# Swapping side chains in a minibinder for a PTS EIIB domain

The target, a PTS EIIB type-3 domain-containing protein from unclassified Chloroflexota: MGASADSSAALRVIMVCAGGMSSSLVEGHIRQAAEAVGLALDLRSMSVFELERIDFGLAPAVDVILVAPQVRFLRRSVERRTAPAGIAVLSIEPMDFGMADGEAILHKLLTATGRAPAARA

The starting binder, 65 residues long: NKKKIIKIIYFFVSYPLFVLMDKLFGDDGDDEDDETIRRKARIVEQFQKREERIFKRLVEILERL

Co-folded model of the target and the binder:
């Protein structure tokens, strides 16, 4: 863990969703929560079809995939595809997505990756 | 105020879809081949587009009040 690239890199997150206004709102709230605690975050939203096109053996490193509740049926397939790369796969709870609760979703991300909020340091 | 009402409209339009998708496409014994996943994804996208139209129309009505 001493490599400068790993310690200075943003947390790379893909959120797989059905798209639309709800995805944009949730994405923005997660970014706001990350900014508030000083976490460098590289968050991208993708459809199911866009995610199919990613070769996780060739693509840039991804730390976490968040699975939105309306596409929860993907979870096992995504876990299977990403297991060789060691990518964490997390489901977003329907209430958290429905409330666009960026802080709750960020907390899940930090817990899964072992990162501490910068505000505590 | 209108910001609180818009958030309430968003929740009521969106949350039932999340519950419906869980009941229809949950993990209980599903075949996970690529064609099944694509079919489910198209259905969800169709429902999302319809709900977005409903949301936009309700917000337009609210803004005229």
């Amino acid at each position: 863990m001493g490599a400068s690239a790993d310690s200075s890199a943003a947390l790379r997150v893909i959120m797989v969703c059905a798209g639309g206004m709800s995805s944009s709102l949730v994405e923005g709230h997660i970014r706001q929560a990350a900014e508030a605690v000083g976490l460098a975050l590289d968050l991208r939203s993708m459809s199911v079809f866009e995610l199919e096109r990613i070769d996780f053996g060739l693509a840039p490193a991804v730390d976490v995939i968040l699975v939105a509740p309306q596409v929860r049926f993907l979870r096992r397939s995504v876990e299977r595809r990403t297991a060789p790369a060691g990518i964490a796969v997390l489901s977003i709870e329907p209430m958290d997505f429905g409330m666009a609760d960026g802080e709750a979703i960020l907390h899940k991300l930090l817990t899964a990756t072992g990162r501490a909020p910068a505000a505590r340091a | 105020n209108k910001k609180k009402i818009i958030k309430i409209i968003y929740f009521f339009v969106s949350y039932p879809l999340f519950v419906l998708m869980d009941k229809l496409f949950g993990d209980d014994g599903d075949d996970e081949d690529d064609e099944t996943i694509r079919r489910k994804a198209r259905i969800v996208e169709q429902f999302q587009k319809r709900e977005e139209r409903i949301f936009k129309r309700l917000v337009e009505i609210l803004e005229r009040l």

The binder meets the site with two helices joined by an acidic loop. Its first helix lays aromatic side chains against target L25, P69 and the stretch from P94 to M99. Its second crosses target A18, M21, V48 and F49, and both reach target Q70 and F73.

All structures and outcomes here are computed, not measured. Each design alters the current lead, initially the starting binder, and is compared with it.

## Design 1: Y10Q and F25R

Would swapping in Y10Q and F25R be an upgrade for binding?

Result: No, a predicted downgrade. In the lead, binder Y10 rests against target S22, L25 and G98 and hydrogen-bonds to the F97 backbone, while binder F25 touches target F73. The variant cannot be placed reliably. Losing either ring could be responsible.

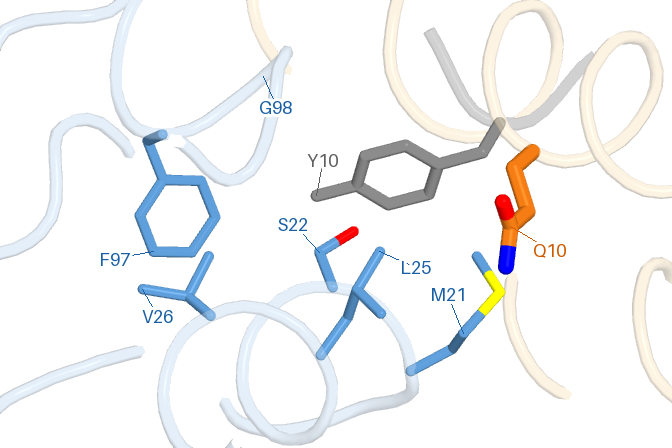
Y10Q near target S22, L25, F97 and G98, with the old side chain gray, the new one orange and target residues blue. Each close-up shows one of several predicted models, with close polar atoms joined by dashes; only those that persist from model to model count as bonds in the text.

## Design 2: G26N and E32I

If you tried G26N and E32I, what outcome would you anticipate?

Result: Essentially no predicted change. Both binder positions lie in the loop, and 26 only grazes target R72 either way. I32 trades a faint contact with target R80 for one with F73, but binder V44 loses F73, perhaps offsetting the gain.

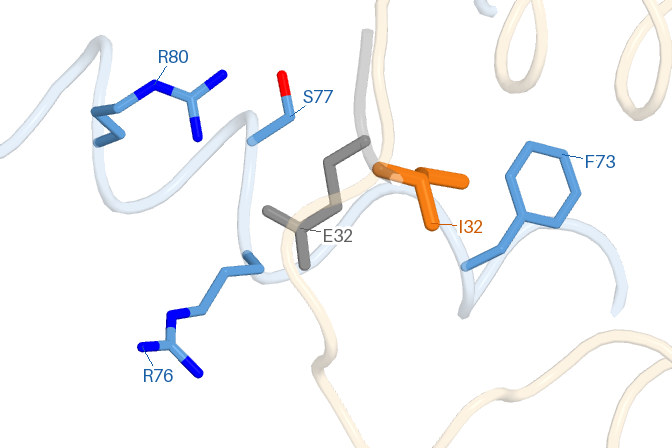
E32I near target F73, R76 and R80.

## Design 3: A41K and E45I

How would binding shift with A41K and E45I?

Result: It is predicted to weaken greatly. On the binder's second helix, A41 nestles against target V48 and F49, and E45 skims F49. No dependable arrangement emerges after the swaps. A long, charged lysine may not suit that nonpolar spot, though E45I could contribute.

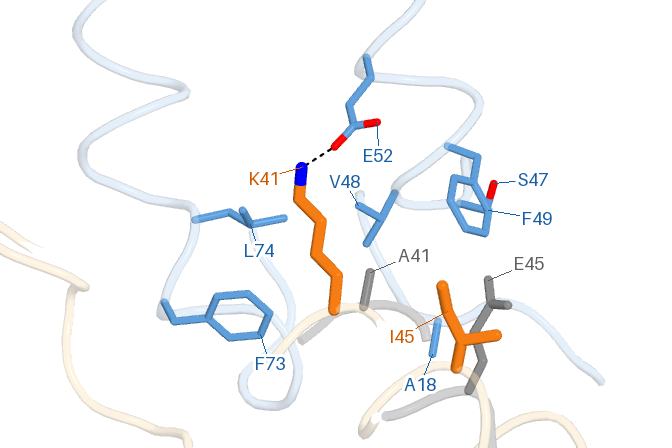
A41K and E45I near target V48 and F49.

## Design 4: K7L and D28G

Do K7L and D28G improve recognition of the target?

Result: Yes, predicted recognition improves, and this becomes the current lead. Binder K7, on the first helix, has no stable partner, whereas leucine reaches target L25 and H29, plausibly extending the nonpolar interface. Loop position 28 stays unengaged, but binder D30 gains a salt bridge to target R76. Either swap may matter.

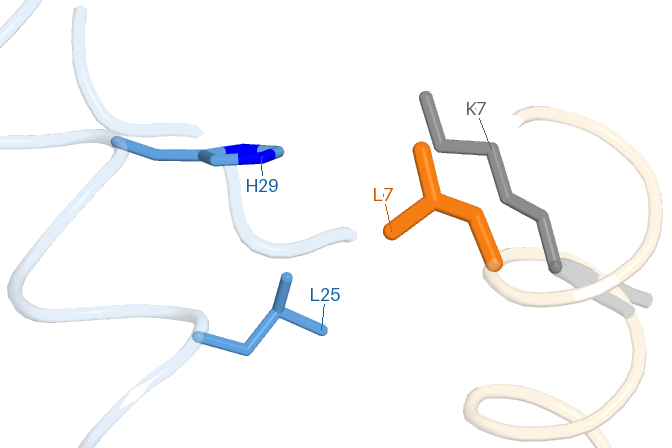
K7L near target L25 and H29.

## Design 5: D30E and Q48N

Do D30E and Q48N loosen the binder's hold?

Result: No, the modelled hold is about the same. Binder position 30 exchanges its salt bridge with target R76 for a backbone hydrogen bond with R80. On the second helix, position 48 stays against target A18, its hydrogen bond moving from S22 to the G19 backbone. These polar trades seem to balance.

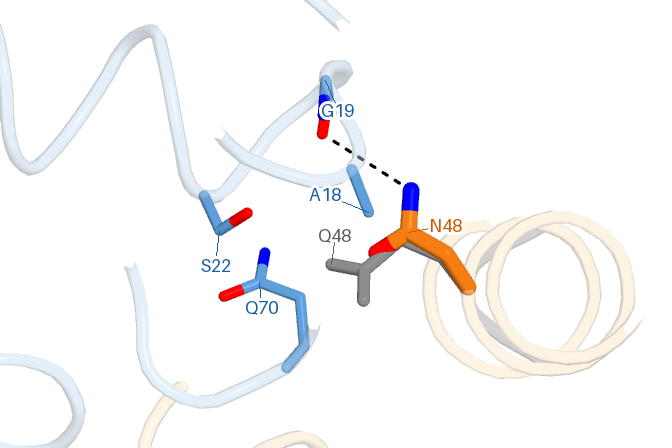
Q48N near target A18, G19 and S22.

## Design 6: A41E

Is A41E favourable or unfavourable for binding?

Result: Unfavourable, by prediction. Glutamate still meets target V48 and F49, but a charge probably sits poorly against those hydrophobic groups. Elsewhere, binder R38 loses close contact with target E52, and binder E52 loses its hydrogen bond to the target M21 backbone.

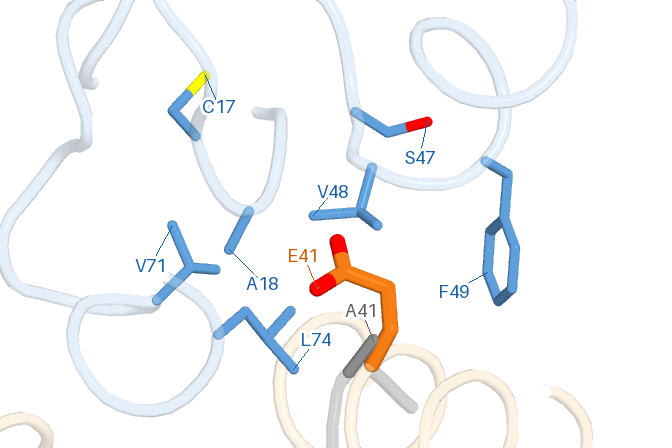
A41E near target V48 and F49.

## Design 7: V44A

Suppose the binder takes on V44A: is that an upgrade?

Result: No, more of a wash in the prediction. Binder V44, on the second helix, leans on target Q70, while the smaller alanine only brushes A18, Q70, V71 and F73. Valine apparently contributes little here.

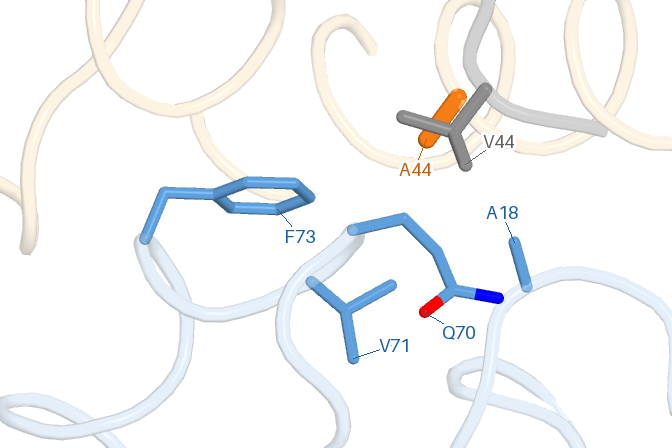
V44A near target A18, Q70, V71 and F73.

## Design 8: V19L and I37W

What would you anticipate from V19L and I37W?

Result: A steep predicted decline. Binder V19, on the first helix, has no lasting target contact, and I37, on the second, lightly touches target V48, F73, L74 and S77. The variant's placement is uncertain. Tryptophan may be too bulky for that space, but it is not tested alone.

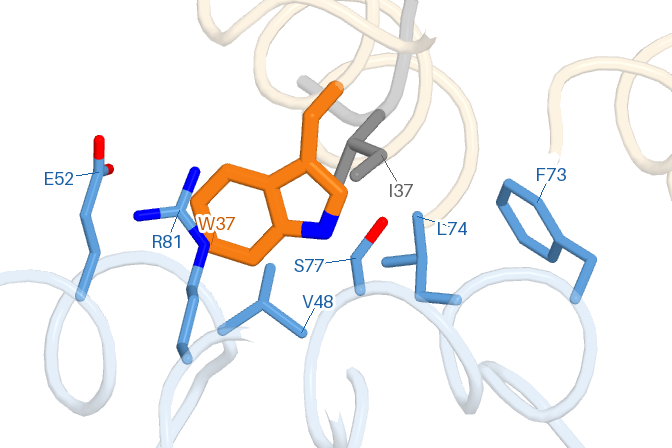
I37W near target V48, F73, L74 and S77.

## Design 9: L7A and F18D

Which way would L7A and F18D move binding?

Result: It would likely weaken. Alanine at binder position 7 no longer reaches target L25 and H29. Binder F18, on the first helix, covers target P69, Q70, P94, F97 and G98, of which aspartate keeps only P69. Both swaps remove hydrophobic surface, so either could explain the loss.

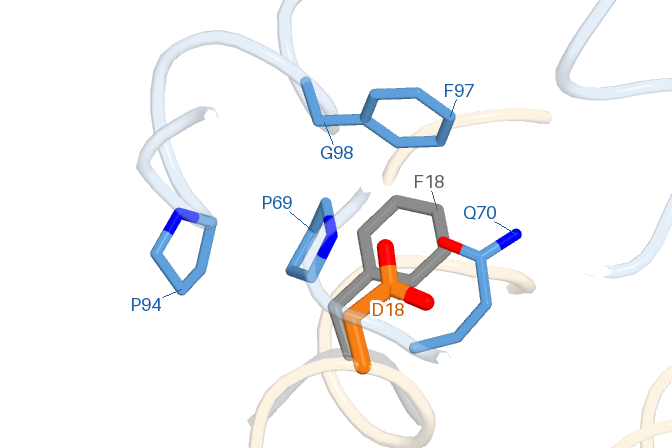
F18D near target P69, Q70, P94, F97 and G98.

## Design 10: Y10H and M21L

Do Y10H and M21L confer better recognition?

Result: Yes, recognition is predicted to improve, making this the current lead. Binder H10 keeps a ring against target S22, L25 and G98 and adds close contact with F97. It hydrogen-bonds to S22 and the G98 backbone, where tyrosine bonds to the F97 backbone. Binder position 21, on the first helix, touches target Q70 as either residue. Histidine's polar fit is a plausible cause, though M21L may contribute.

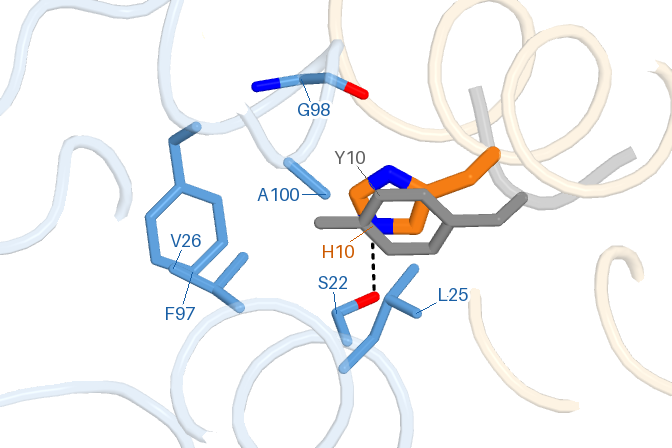
Y10H near target S22, L25, F97 and G98.

## Design 11: G28M and E45R

Do G28M and E45R reduce the hold on the target?

Result: Yes, the predicted hold drops sharply. In this lead, binder G28 makes a backbone hydrogen bond with target R76, which methionine loses. Binder R45 settles onto target F49 as binder R38 leaves it. A disturbed loop or competing arginines might be responsible, but the contacts hardly explain so large a drop.

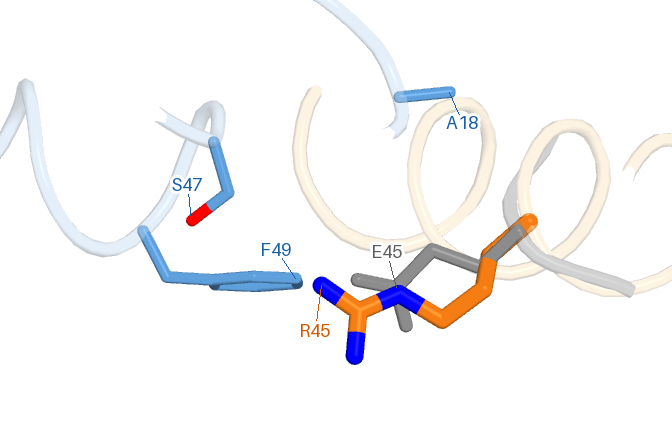
E45R near target A18, S47 and F49.

## Design 12: F25L

Is F25L favourable or unfavourable?

Result: Neither; it looks neutral in the prediction. Leucine at the end of the binder's first helix meets target F73 as phenylalanine does, and binder R38 regains close contact with target E52. A hydrophobic side chain seems sufficient here, aromatic or not.

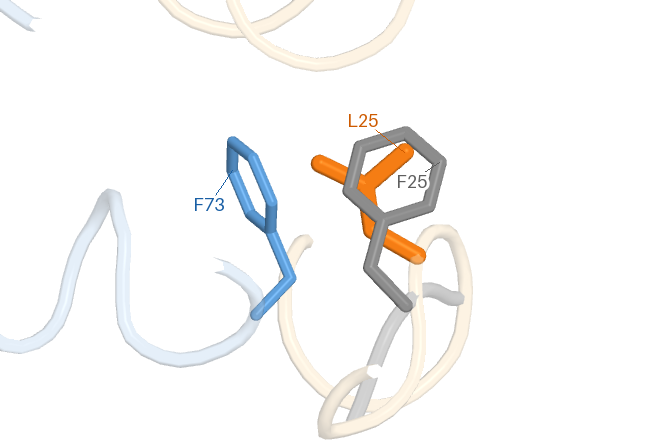
F25L beside target F73.

## Design 13: G28E and Q48N

Suppose someone swaps in G28E and Q48N: is binding upgraded?

Result: No, it is predicted to stay about level. Binder E28 loses glycine's hydrogen bond with target R76, while binder D31 gains a salt bridge to target R80. Binder N48 hydrogen-bonds to the target A18 and G19 backbone instead of Q70. Glycine at 28 thus appears dispensable, so losing it is unlikely to explain design 11 alone.

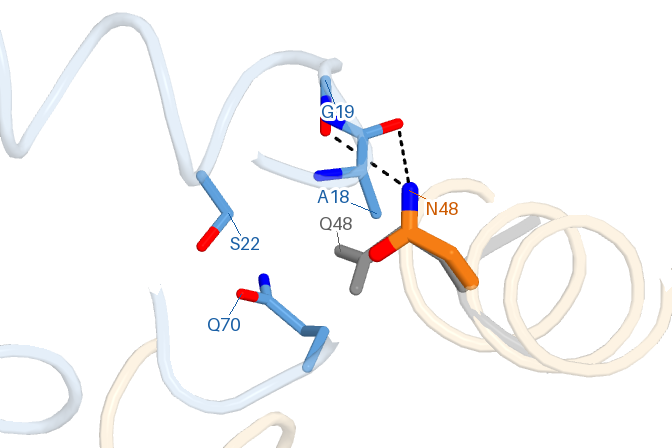
Q48N near target A18, G19 and Q70.

## Design 14: V44M

If you tried V44M, what would you expect?

Result: A predicted improvement, and the new current lead. Methionine keeps valine's contacts with target Q70 and F73 and extends to A18, while binder A41 gains F73. The long, flexible side chain probably fills space that both valine and alanine leave open.

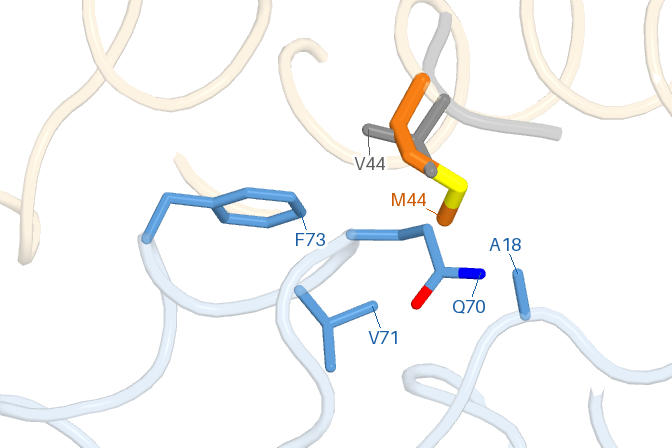
V44M near target A18, Q70, V71 and F73.

## Design 15: F18V and A41P

How would binding respond to F18V and A41P?

Result: It is expected to weaken severely, with no trustworthy model of the complex. Valine at binder position 18 is probably too short to span target P69, Q70, P94 and F97. Proline at 41 may distort the binder helix where it meets target V48, F49 and F73. Their effects cannot be separated.

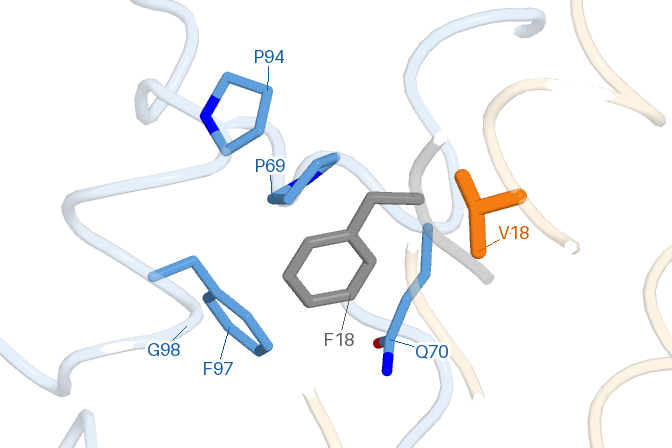
F18V near target P69, Q70, P94 and F97.

## Design 16: F18Y and D22R

Is the target better recognized with F18Y and D22R?

Result: No; predicted recognition is much the same. Binder Y18 preserves the ring's contacts and adds target G98. On the same helix, D22R replaces a salt bridge to target R72 with a like-charge encounter, but forms a new bridge to target E93, which may compensate.

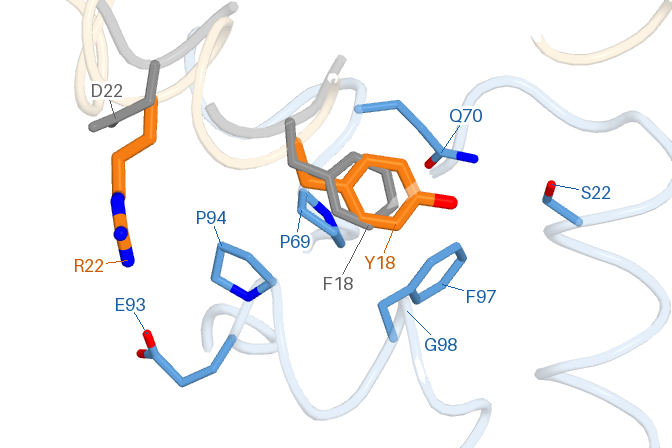
F18Y and D22R near target P69, Q70, E93, P94, F97 and G98.

## Design 17: E32D and Q48N

Do E32D and Q48N weaken the binder's grip?

Result: No, the modelled grip becomes firmer, and this becomes the current lead. Binder E32 only skims target R80, whereas D32 makes a backbone hydrogen bond with it. Binder N48 stays against target A18 but loses glutamine's hydrogen bond to Q70. Q48N also appears in two neutral designs, which hints at a role for E32D without isolating it.

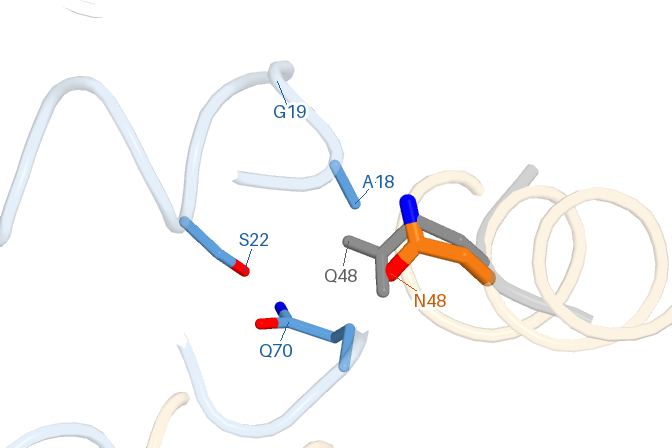
Q48N near target A18, G19 and Q70.

## Design 18: G29D and F55Y

Are G29D and F55Y favourable or unfavourable together?

Result: Unfavourable, as modelled. Binder loop position 29 remains at the fringe of target R76 and R80. On the second helix, Y55 keeps phenylalanine's contact with target M21 and adds S22, while binder L7 loses target H29. These small shifts offer no clear explanation.

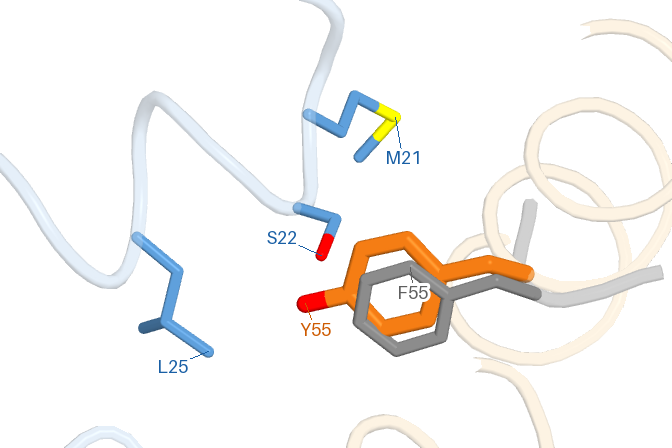
F55Y near target M21, S22 and L25.

## What this target wants from a binder

Design 17 is the best overall, with a confidently modelled interface and far better predicted binding than the start. It carries K7L, Y10H, M21L, D28G, E32D, V44M and Q48N.

Its sequence: NKKKIILIIHFFVSYPLFVLLDKLFGDGGDDDDDETIRRKARIMEQFNKREERIFKRLVEILERL

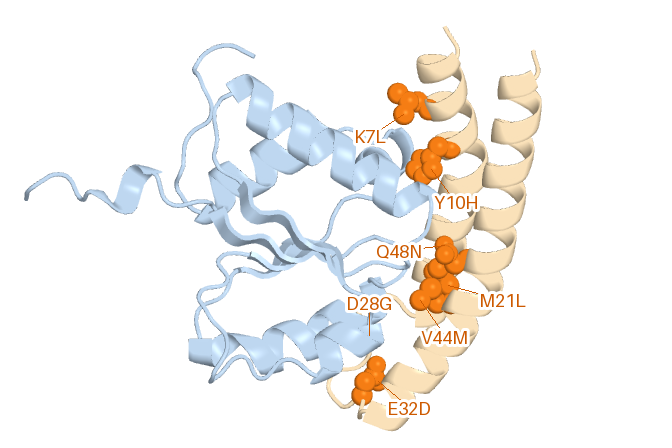
The final complex, with the target pale blue, the binder pale orange and side chains that differ from the start as orange spheres.

On the binder's first helix, the predictions favor leucine at 7 against target L25 and H29, histidine at 10 between target S22 and G98, an aromatic ring at 18 over target P69 and P94, and phenylalanine or leucine at 25 against target F73. Binder F11 and Y15 cover target M95 but are never varied.

On the second helix, they favor small, nonpolar alanine at 41 against target V48 and F49, and methionine at 44 reaching target A18, Q70 and F73. These two preferences rest on single swaps. Binder F55, K56 and V59 gather around target M21. Between the helices, the favored loop is acidic, with binder D27, D30 and D32 engaging target R72, R75, R76 and R80 through salt bridges or backbone hydrogen bonds.

The predictions argue against glutamate at binder position 41. More tentatively, since the evidence comes from paired swaps, they discourage lysine or proline there, losing the ring at 10 or 18, tryptophan at 37, and replacing E45 with isoleucine or arginine.